# Side-chain swaps in a nanobody against a GGDEF domain-containing protein

The target was a GGDEF domain-containing protein from Alcanivorax.

Target sequence: MSQELQRRRRAIATGLTPYMNEPLLLEAISLWQQTYAERPRFSLQGFVSELCQMFDLGERRHQIHMSLVQAMTLSEQELADDPLAGSEENPAREHPCSQAFEQIMRSLWEGIGARAASQLRLDMAAQLRSNQVGAETRLTMEYWLQAPERPLAPLTLAALRDQLNRTYVLLCERLGPVEADQQLKAAYQNALQTRIDPTALRQLL

Starting nanobody, numbered sequentially: QLQLVESGGGLVQAGGSMRLSCAASRNINLFTVGWHRQAPGKQRELVAKISKHYKYYADSVKGRFTISRDNTKNTVYLQMNSLKVEDTAVYYCAARNILTDEYYWGQGTQVTVSS

Predicted structure:
């Protein structure tokens, strides 16, 4: 739980409250947290654009943008309560790490070539039968590996780290340790060049 | 993000044995973990390292030192046998993340070998 992330959520909620009801507000906060939370403050233009398109608020685009800019400068006492406070599981933190895992895997599969990637995915699926892999992780990973173009459903950081570790072992078995290190390192570096949250990538590793 | 805590150092007579432990705060499979030492007036040198795939030993310790790890405890060990006075040093545990190349160091533990 980041105090800075919580403050930014409160600022986003404060700036959006005049323009949407609570169900839409929660949906907008989820979009921001999932897609925009780790971007610099100036990326609010992209967030506002997507909100306005999604919720048909184009006529109020300028007002919404200015409201958000103003809300970012408010003191702690002036901000609305965090709309996601009290959640024991923070979806934004777990979802960015699941997105980071997805991106590392996609980058790895691209780097080793289609045949090796297909074989590695079969190995990844096979290792899920281990009694050391929890049922939730197994079901989530099995479903995702069958259709990896779809988003990976959220997993805990511990589960993602375990799966990354197991994938590394499998990669070493296929490529040998020197090439495996090189390919996984390249996948990490390529993932850093995407829109993936670099803090989530670091936490995963 | 990775914390390393060494233990097991102390005073030992030449010819004796000692085991150092390096406890990591999390799983170390994506790390190469090693022991370095720095004797008084000398530069720090690599003694041994271990990864998932291999072990390495400096020539000065081959046959006398054994590095191993216990993945269930996230701990790396250095078993030091047939100790010599020239093994006297501060021993540091170090881990390198194989993806980021970031290094993490412990605080060190003193090993003193008396004649």
């Amino acid at each position: 739980m980041s105090q800075e992330l919580q403050r930014r959520r409160r600022a986003i909620a404060t700036g959006l409250t005049p323009y949407m009801n609570e169900p839409l507000l929660l949906e907008a906060i989820s979009l921001w947290q999932q897609t925009y939370a780790e971007r610099p403050r100036f990326s609010l233009q992209g967030f506002v654009s997507e909100l306005c398109q999604m919720f048909d608020l184009g006529e109020r685009r300028h007002q919404i943008h200015m409201s958000l800019v103003q809300a970012m400068t408010l003191s702690e006492q002036e901000l609305a309560d965090d709309p996601l406070a009290g959640s024991e599981e923070n979806p934004a933190r777990e979802h960015p790490c699941s997105q980071a895992f997805e991106q590392i895997m996609r980058s790895l599969w691209e780097g080793i070539g289609a045949r090796a990637a297909s074989q590695l995915r079969l190995d990844m699926a096979a290792q899920l039968r281990s009694n050391q892999v929890g049922a939730e992780t197994r079901l989530t990973m099995e479903y995702w590996l069958q259709a990896p173009e779809r988003p990976l459903a959220p997993l805990t950081l511990a589960a993602l780290r375990d799966q990354l570790n197991r994938t590394y072992v499998l990669l070493c078995e296929r490529l040998g340790p020197v090439e495996a290190d090189q390919q996984l390192k390249a996948a990490y570096q390529n993932a850093l060049q995407t829109r993936i949250d670099p803090t989530a990538l670091r936490q995963l590793l | 993000q990775l914390q390393l805590v060494e233990s097991g150092g102390g005073l030992v007579q030449a010819g004796g044995s000692m085991r150092l432990s390096c406890a990591a705060s999390r799983n170390i499979n994506l790390f190469t973990v090693g022991w370095h030492r720095q004797a008084p007036g000398k530069q720090r040198e690599l003694v041994a390292k271990i990864s998932k795939h291999y072990k390495y030993y400096a020539d000065s310790v081959k046959g006398r030192f054994t590095i191993s790890r216990d993945n269930t405890k996230n701990t790396v060990y250095l078993q030091m046998n047939s100790l010599k006075v020239e093994d006297t040093a501060v021993y540091y545990c170090a881990a390198r993340n194989i993806l980021t190349d970031e290094y993490y160091w412990g605080q060190g533990t003193q090993v003193t070998v008396s004649s």

All structures and binding effects here were computed, not measured.

## Design 1: glutamine in place of Asn97

Lengthening the binder's CDR3 residue Asn97 to glutamine left predicted binding about the same. Asparagine had hydrogen-bonded to the backbone of target Leu205, whereas glutamine rested against that residue. The pose shifted, and binder Leu99 reached target Tyr188, so gains may have offset the loss. The starting nanobody remained the reference, the best design so far.

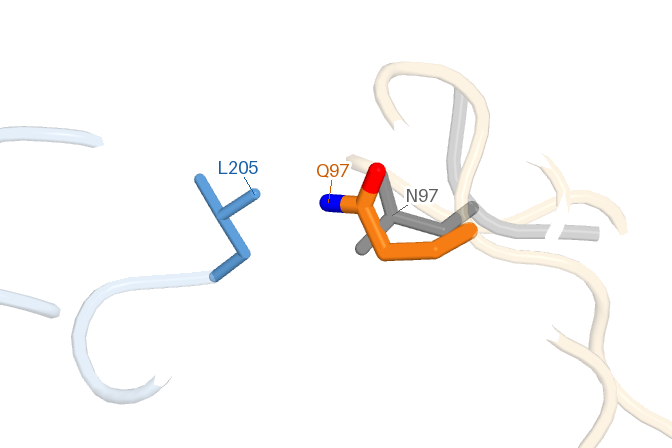
Glutamine in place of Asn97 beside target Leu205, with the old side chain gray, the new one orange and the target blue. Only one of the repeated predictions is pictured each time, with dashes for its possible hydrogen bonds; the discussion ignores those that don't recur across predictions.

## Design 2: tryptophan in place of Arg26, valine in place of Thr100

With tryptophan at CDR1 position 26 and valine at CDR3 position 100, the nanobody was predicted to bind far worse. Arg26 had lain against target Arg161 and hydrogen-bonded to the target backbone at Leu205, while Thr100 had touched target Tyr188. The variant could not be placed reliably, and neither swap could be blamed alone.

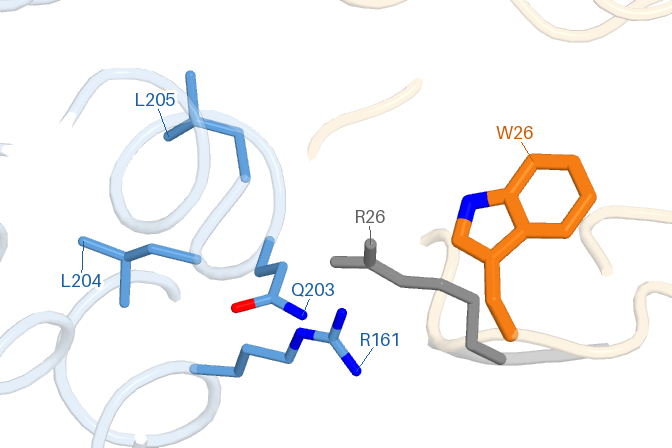
Tryptophan in place of Arg26, overlaid on the earlier pose near target Arg161 and Leu205.

## Design 3: glutamate in place of Asp101

Glutamate at CDR3 position 101 was predicted to stabilize the complex. Both acids formed a salt bridge with target Lys185, but binder Leu99 now also met target Tyr188. The extra methylene may have preserved the ion pair while letting the loop settle more favorably. This design became the reference.

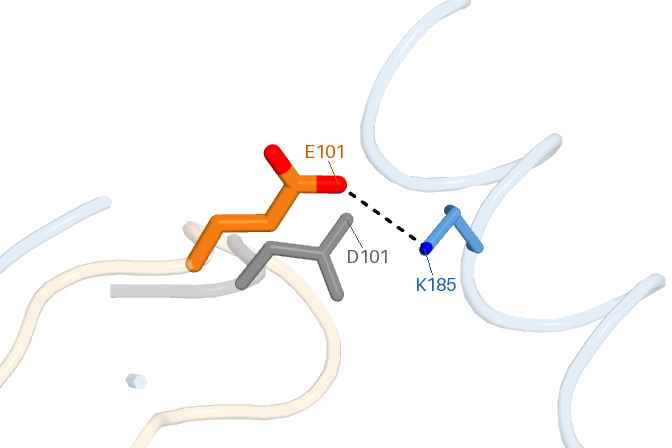
Glutamate in place of Asp101, with target Lys185.

## Design 4: aspartate in place of Arg26

Reversing the charge at binder position 26 was predicted to destabilize the complex severely. Arg26 had sat close to the positive target Arg161, so an acid might have seemed suitable, yet no dependable pose emerged. Arginine's long contact surface and its hydrogen bond to the target backbone probably outweighed any repulsion.

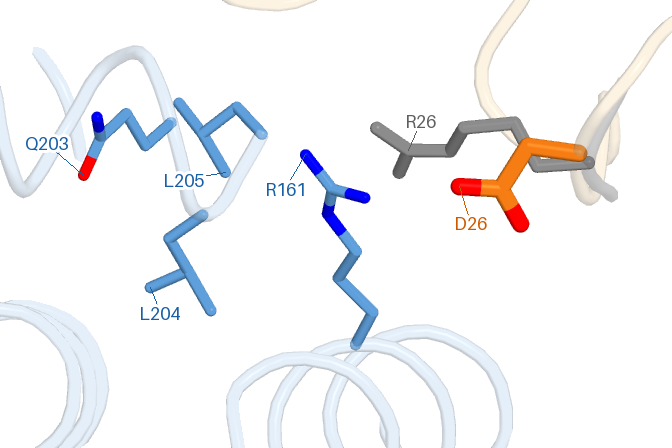
Aspartate in place of Arg26, overlaid on the earlier pose near target Arg161 and Leu205.

## Design 5: isoleucine in place of Leu99

Exchanging CDR3 Leu99 for its isomer made little difference to predicted binding. Both side chains nestled among target Leu184, Lys185, Tyr188 and Leu205, suggesting that this largely nonpolar patch accepted either branching pattern. The reference kept leucine.

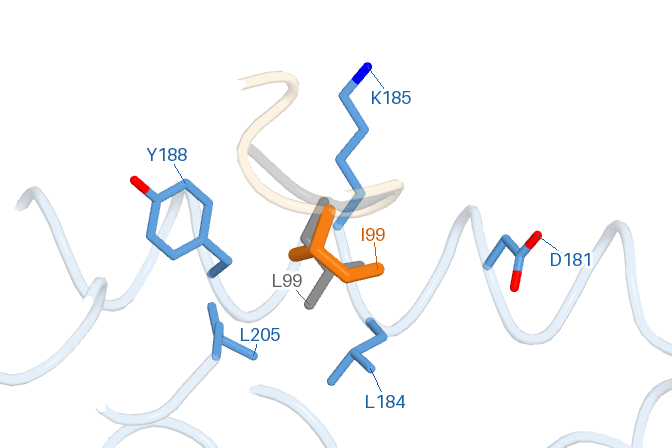
Isoleucine in place of Leu99 near target Leu184, Tyr188 and Leu205, with the old binder overlaid on the new pose.

## Design 6: arginine in place of Ile98

The nanobody with arginine at CDR3 position 98 was predicted to bind more tightly. Isoleucine had simply leaned on target Tyr168, while arginine hydrogen-bonded to it and formed a salt bridge with target Asp181. A long cation apparently suited these polar groups. Elsewhere, binder Arg26 gained a hydrogen bond to the backbone of target Leu204, and binder Asn27 met target Asn165. Arg98 joined Glu101 in the reference.

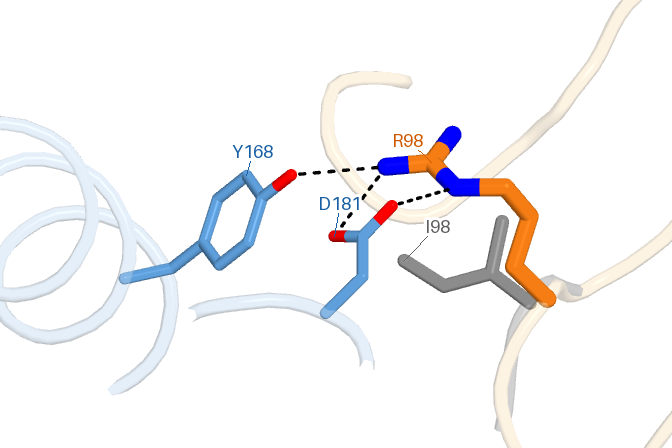
Arginine in place of Ile98 near target Tyr168 and Asp181, with the old binder overlaid on the new pose.

## Design 7: lysine in place of Arg98

Lysine at binder position 98 was predicted to serve about as well as arginine. Also long and positive, it kept both interactions with target Tyr168 and Asp181. Hydrogen bonds from binder Arg26 to target Leu204 and from binder His53 to target Tyr168 disappeared at little apparent cost. Arginine stayed.

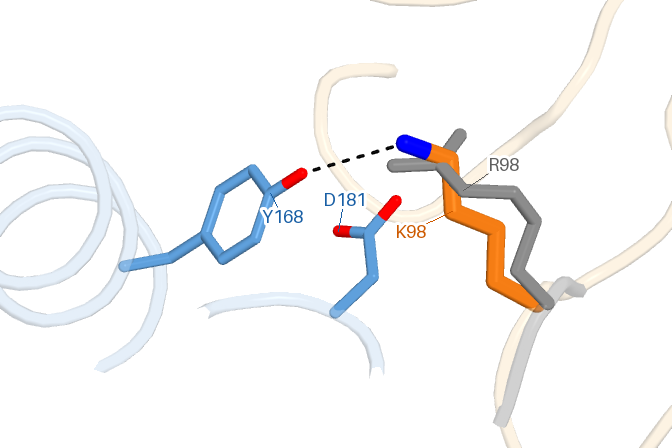
Lysine in place of Arg98, with target Tyr168 and Asp181.

## Design 8: tryptophan in place of His53, tyrosine in place of Asn97

Tryptophan at CDR2 position 53 together with tyrosine at CDR3 position 97 was predicted to destabilize the complex greatly. His53 had hydrogen-bonded to target Tyr168 and touched target Pro177, and Asn97 had bonded to the backbone of target Leu205. No trustworthy arrangement was found for the variant. Crowding by either larger side chain was possible, but their effects could not be separated.

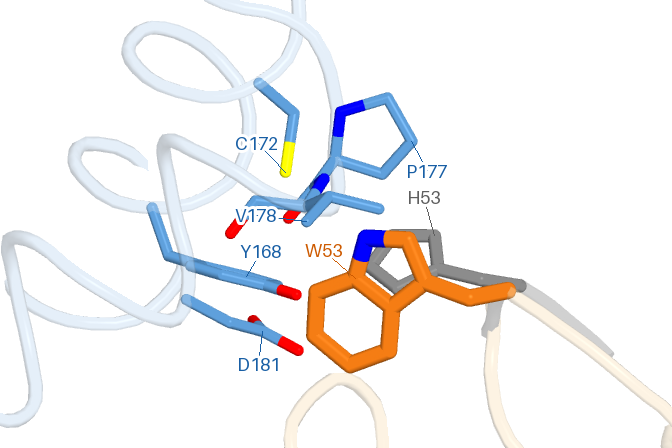
Tryptophan in place of His53, overlaid on the earlier pose near target Tyr168 and Pro177.

## Design 9: methionine in place of His53

Predicted binding held steady with methionine at binder position 53. The flexible side chain gave up the hydrogen bond to Tyr168 and lay along Pro177, Val178 and Asp181 of the target, while binder Lys52 gained contact with target Tyr168 and Cys172. Broader contact may have compensated for the missing bond. The reference was unchanged.

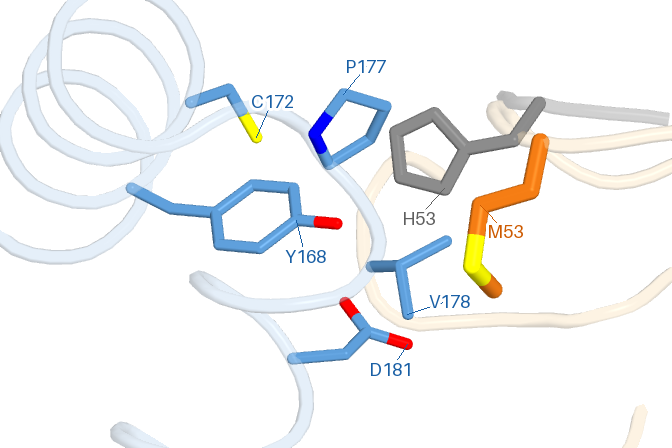
Methionine in place of His53, with target Tyr168, Pro177, Val178 and Asp181.

## Design 10: glycine in place of Asn27

Stripped of its side chain at CDR1 position 27, the nanobody was predicted to bind more weakly. Asparagine had rested on target Asn165, which glycine only grazed. The backbone of binder Asn29 gained a hydrogen bond to that residue, and binder Lys52 reached target Val169, but lost contact or added loop flexibility presumably mattered more.

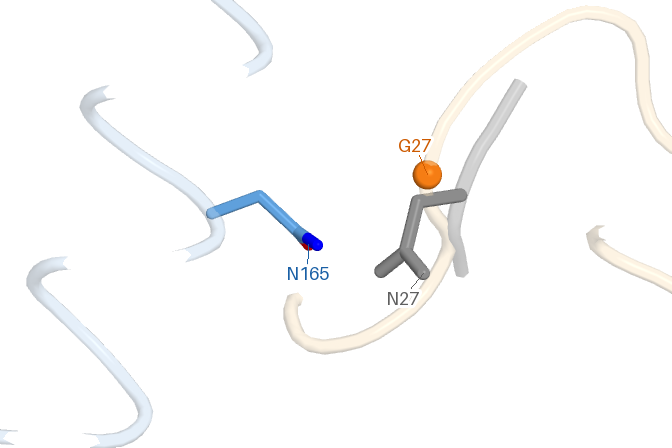
Glycine in place of Asn27, with target Asn165.

## Design 11: lysine in place of Leu99

The design with lysine at CDR3 position 99 was predicted to bind much more weakly. Leucine had been tucked against target Leu184, Tyr188 and Leu205, and the variant had no reliable placement. The likely cause was the cost of burying a charge among nonpolar side chains.

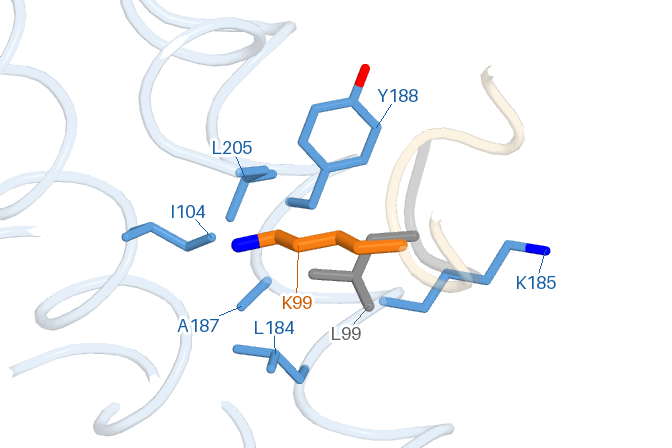
Lysine in place of Leu99, overlaid on the earlier pose near target Leu184, Tyr188 and Leu205.

## Design 12: lysine in place of His53

Lysine at CDR2 position 53 was predicted to destabilize the complex. Where histidine had engaged target Tyr168 and Pro177, lysine found no lasting partner. The pose moved, binder Lys52 met target Pro177, and binder Leu30 left target Leu184. Since the similarly flexible methionine had been tolerated, charge seemed the likelier problem.

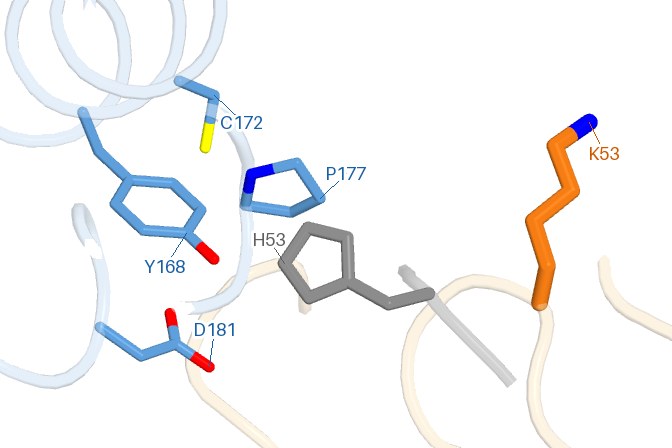
Lysine in place of His53, with target Tyr168 and Pro177.

## Design 13: threonine in place of Asn29

With threonine at CDR1 position 29, the nanobody was predicted to bind worse. Threonine kept asparagine's contact with target Tyr168 but not its hydrogen bond to target Asn165. Binder Asn27 bonded to that residue instead, while binder Arg26 lost its bond to the backbone of target Leu204. The β-branched side chain may have disturbed the loop.

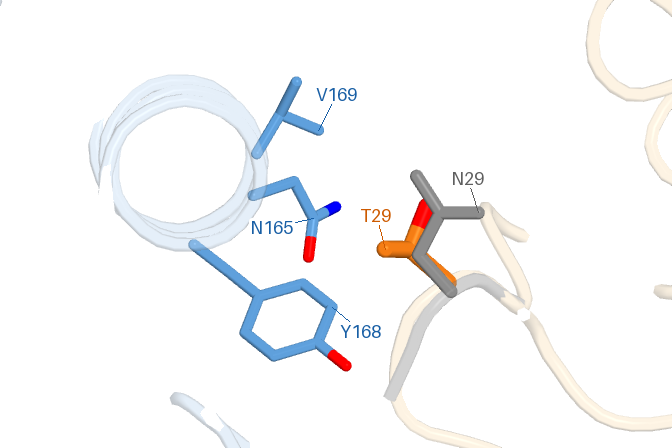
Threonine in place of Asn29, with target Asn165 and Tyr168.

## Design 14: glutamine in place of Asn97, isoleucine in place of Leu99

Combining glutamine at 97 and isoleucine at 99 in CDR3 gave a design predicted to bind better. Gln97 both kept the hydrogen bond to the backbone of target Leu205 and lay against that residue. Ile99 added target Lys185 to leucine's contacts. Binder Leu30 also reached target Leu184, although binder His53 lost its hydrogen bond to target Tyr168.

Each swap had been neutral alone in an earlier reference, so the gain could have reflected their pairing or the changed surroundings. Both were carried forward.

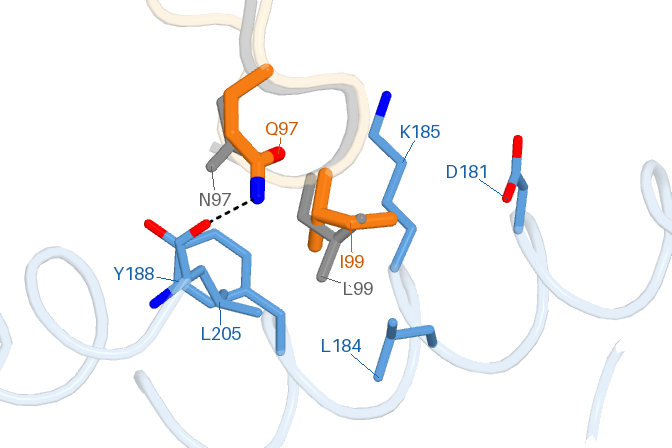
Glutamine in place of Asn97 and isoleucine in place of Leu99, with target Leu184, Lys185, Tyr188 and Leu205.

## Design 15: aspartate in place of Asn29

Aspartate at CDR1 position 29 left predicted binding essentially unchanged. Like threonine, it stayed against target Tyr168 and lost the hydrogen bond to target Asn165. That loss alone therefore seemed unlikely to explain threonine's penalty, and an asparagine-like shape may have mattered more. The reference kept Asn29.

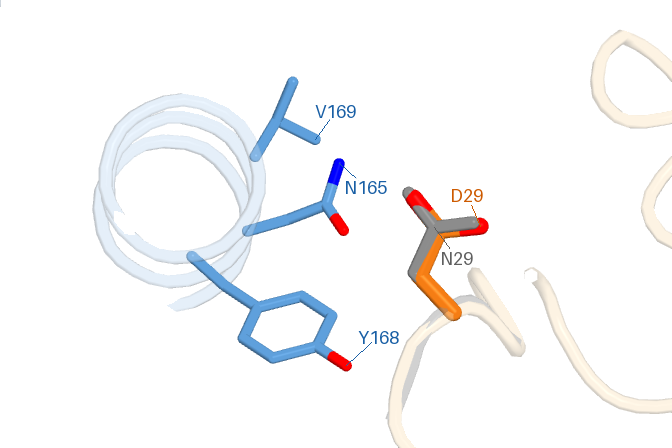
Aspartate in place of Asn29, with target Asn165 and Tyr168.

## Design 16: histidine in place of Arg98

Histidine at CDR3 position 98 was predicted to destabilize the complex strongly. The salt bridge with target Asp181 became a hydrogen bond, and the bond to target Tyr168 vanished. Shorter and mostly uncharged, histidine apparently could not serve both partners.

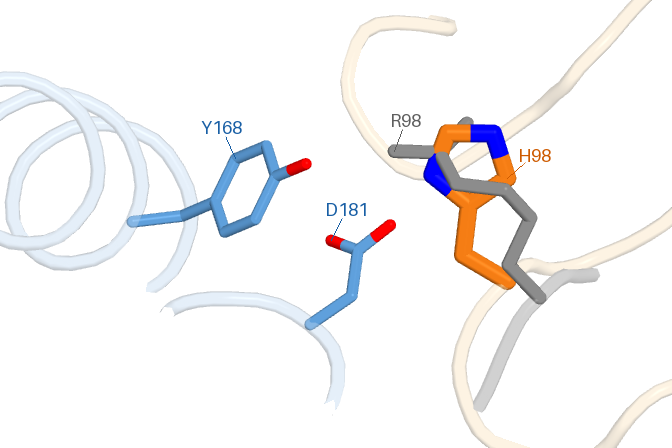
Histidine in place of Arg98, with target Tyr168 and Asp181.

## Design 17: glutamine in place of Arg98

The nanobody carrying glutamine at position 98 was predicted to bind far worse. The neutral amide only brushed target Tyr168 and Asp181, both of which arginine had engaged. Set beside the lysine result, this suggested that polarity could not replace reach and positive charge.

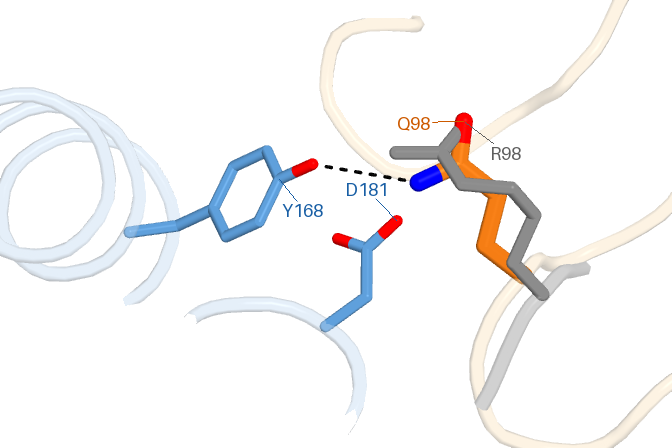
Glutamine in place of Arg98, with target Tyr168 and Asp181.

## What the predictions favored

Design 14 was the best overall and was predicted to bind far better than the starting nanobody, with a confidently modelled interface. It carried Gln97, Arg98, Ile99 and Glu101, all in CDR3.

Final sequence: QLQLVESGGGLVQAGGSMRLSCAASRNINLFTVGWHRQAPGKQRELVAKISKHYKYYADSVKGRFTISRDNTKNTVYLQMNSLKVEDTAVYYCAARQRITEEYYWGQGTQVTVSS

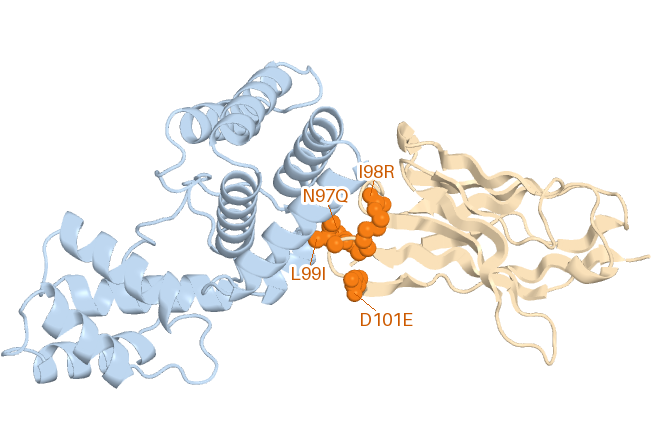
The final complex, with the target pale blue, the binder pale orange and the changed side chains as orange spheres.

The predictions favored a CDR3 that combined a nonpolar center with matched charges. Binder position 99 called for leucine or isoleucine against target Leu184, Tyr188 and Leu205. Position 98 did best with arginine or lysine reaching target Tyr168 and Asp181, and at position 101 glutamate was preferred to aspartate opposite target Lys185. Glutamine at 97, beside target Leu205, was favored when paired with Ile99. Binder Glu102 formed a salt bridge with target Arg202 but was never varied.

In the other binder loops, the predictions favored keeping Arg26 at the target's Leu205 backbone, asparagine at 27, asparagine or aspartate at 29, and histidine or methionine at 53 against target Pro177. They argued against lysine at 53 or 99, histidine or glutamine at 98, aspartate at 26, glycine at 27, threonine at 29, and both paired swaps that introduced large aromatic rings.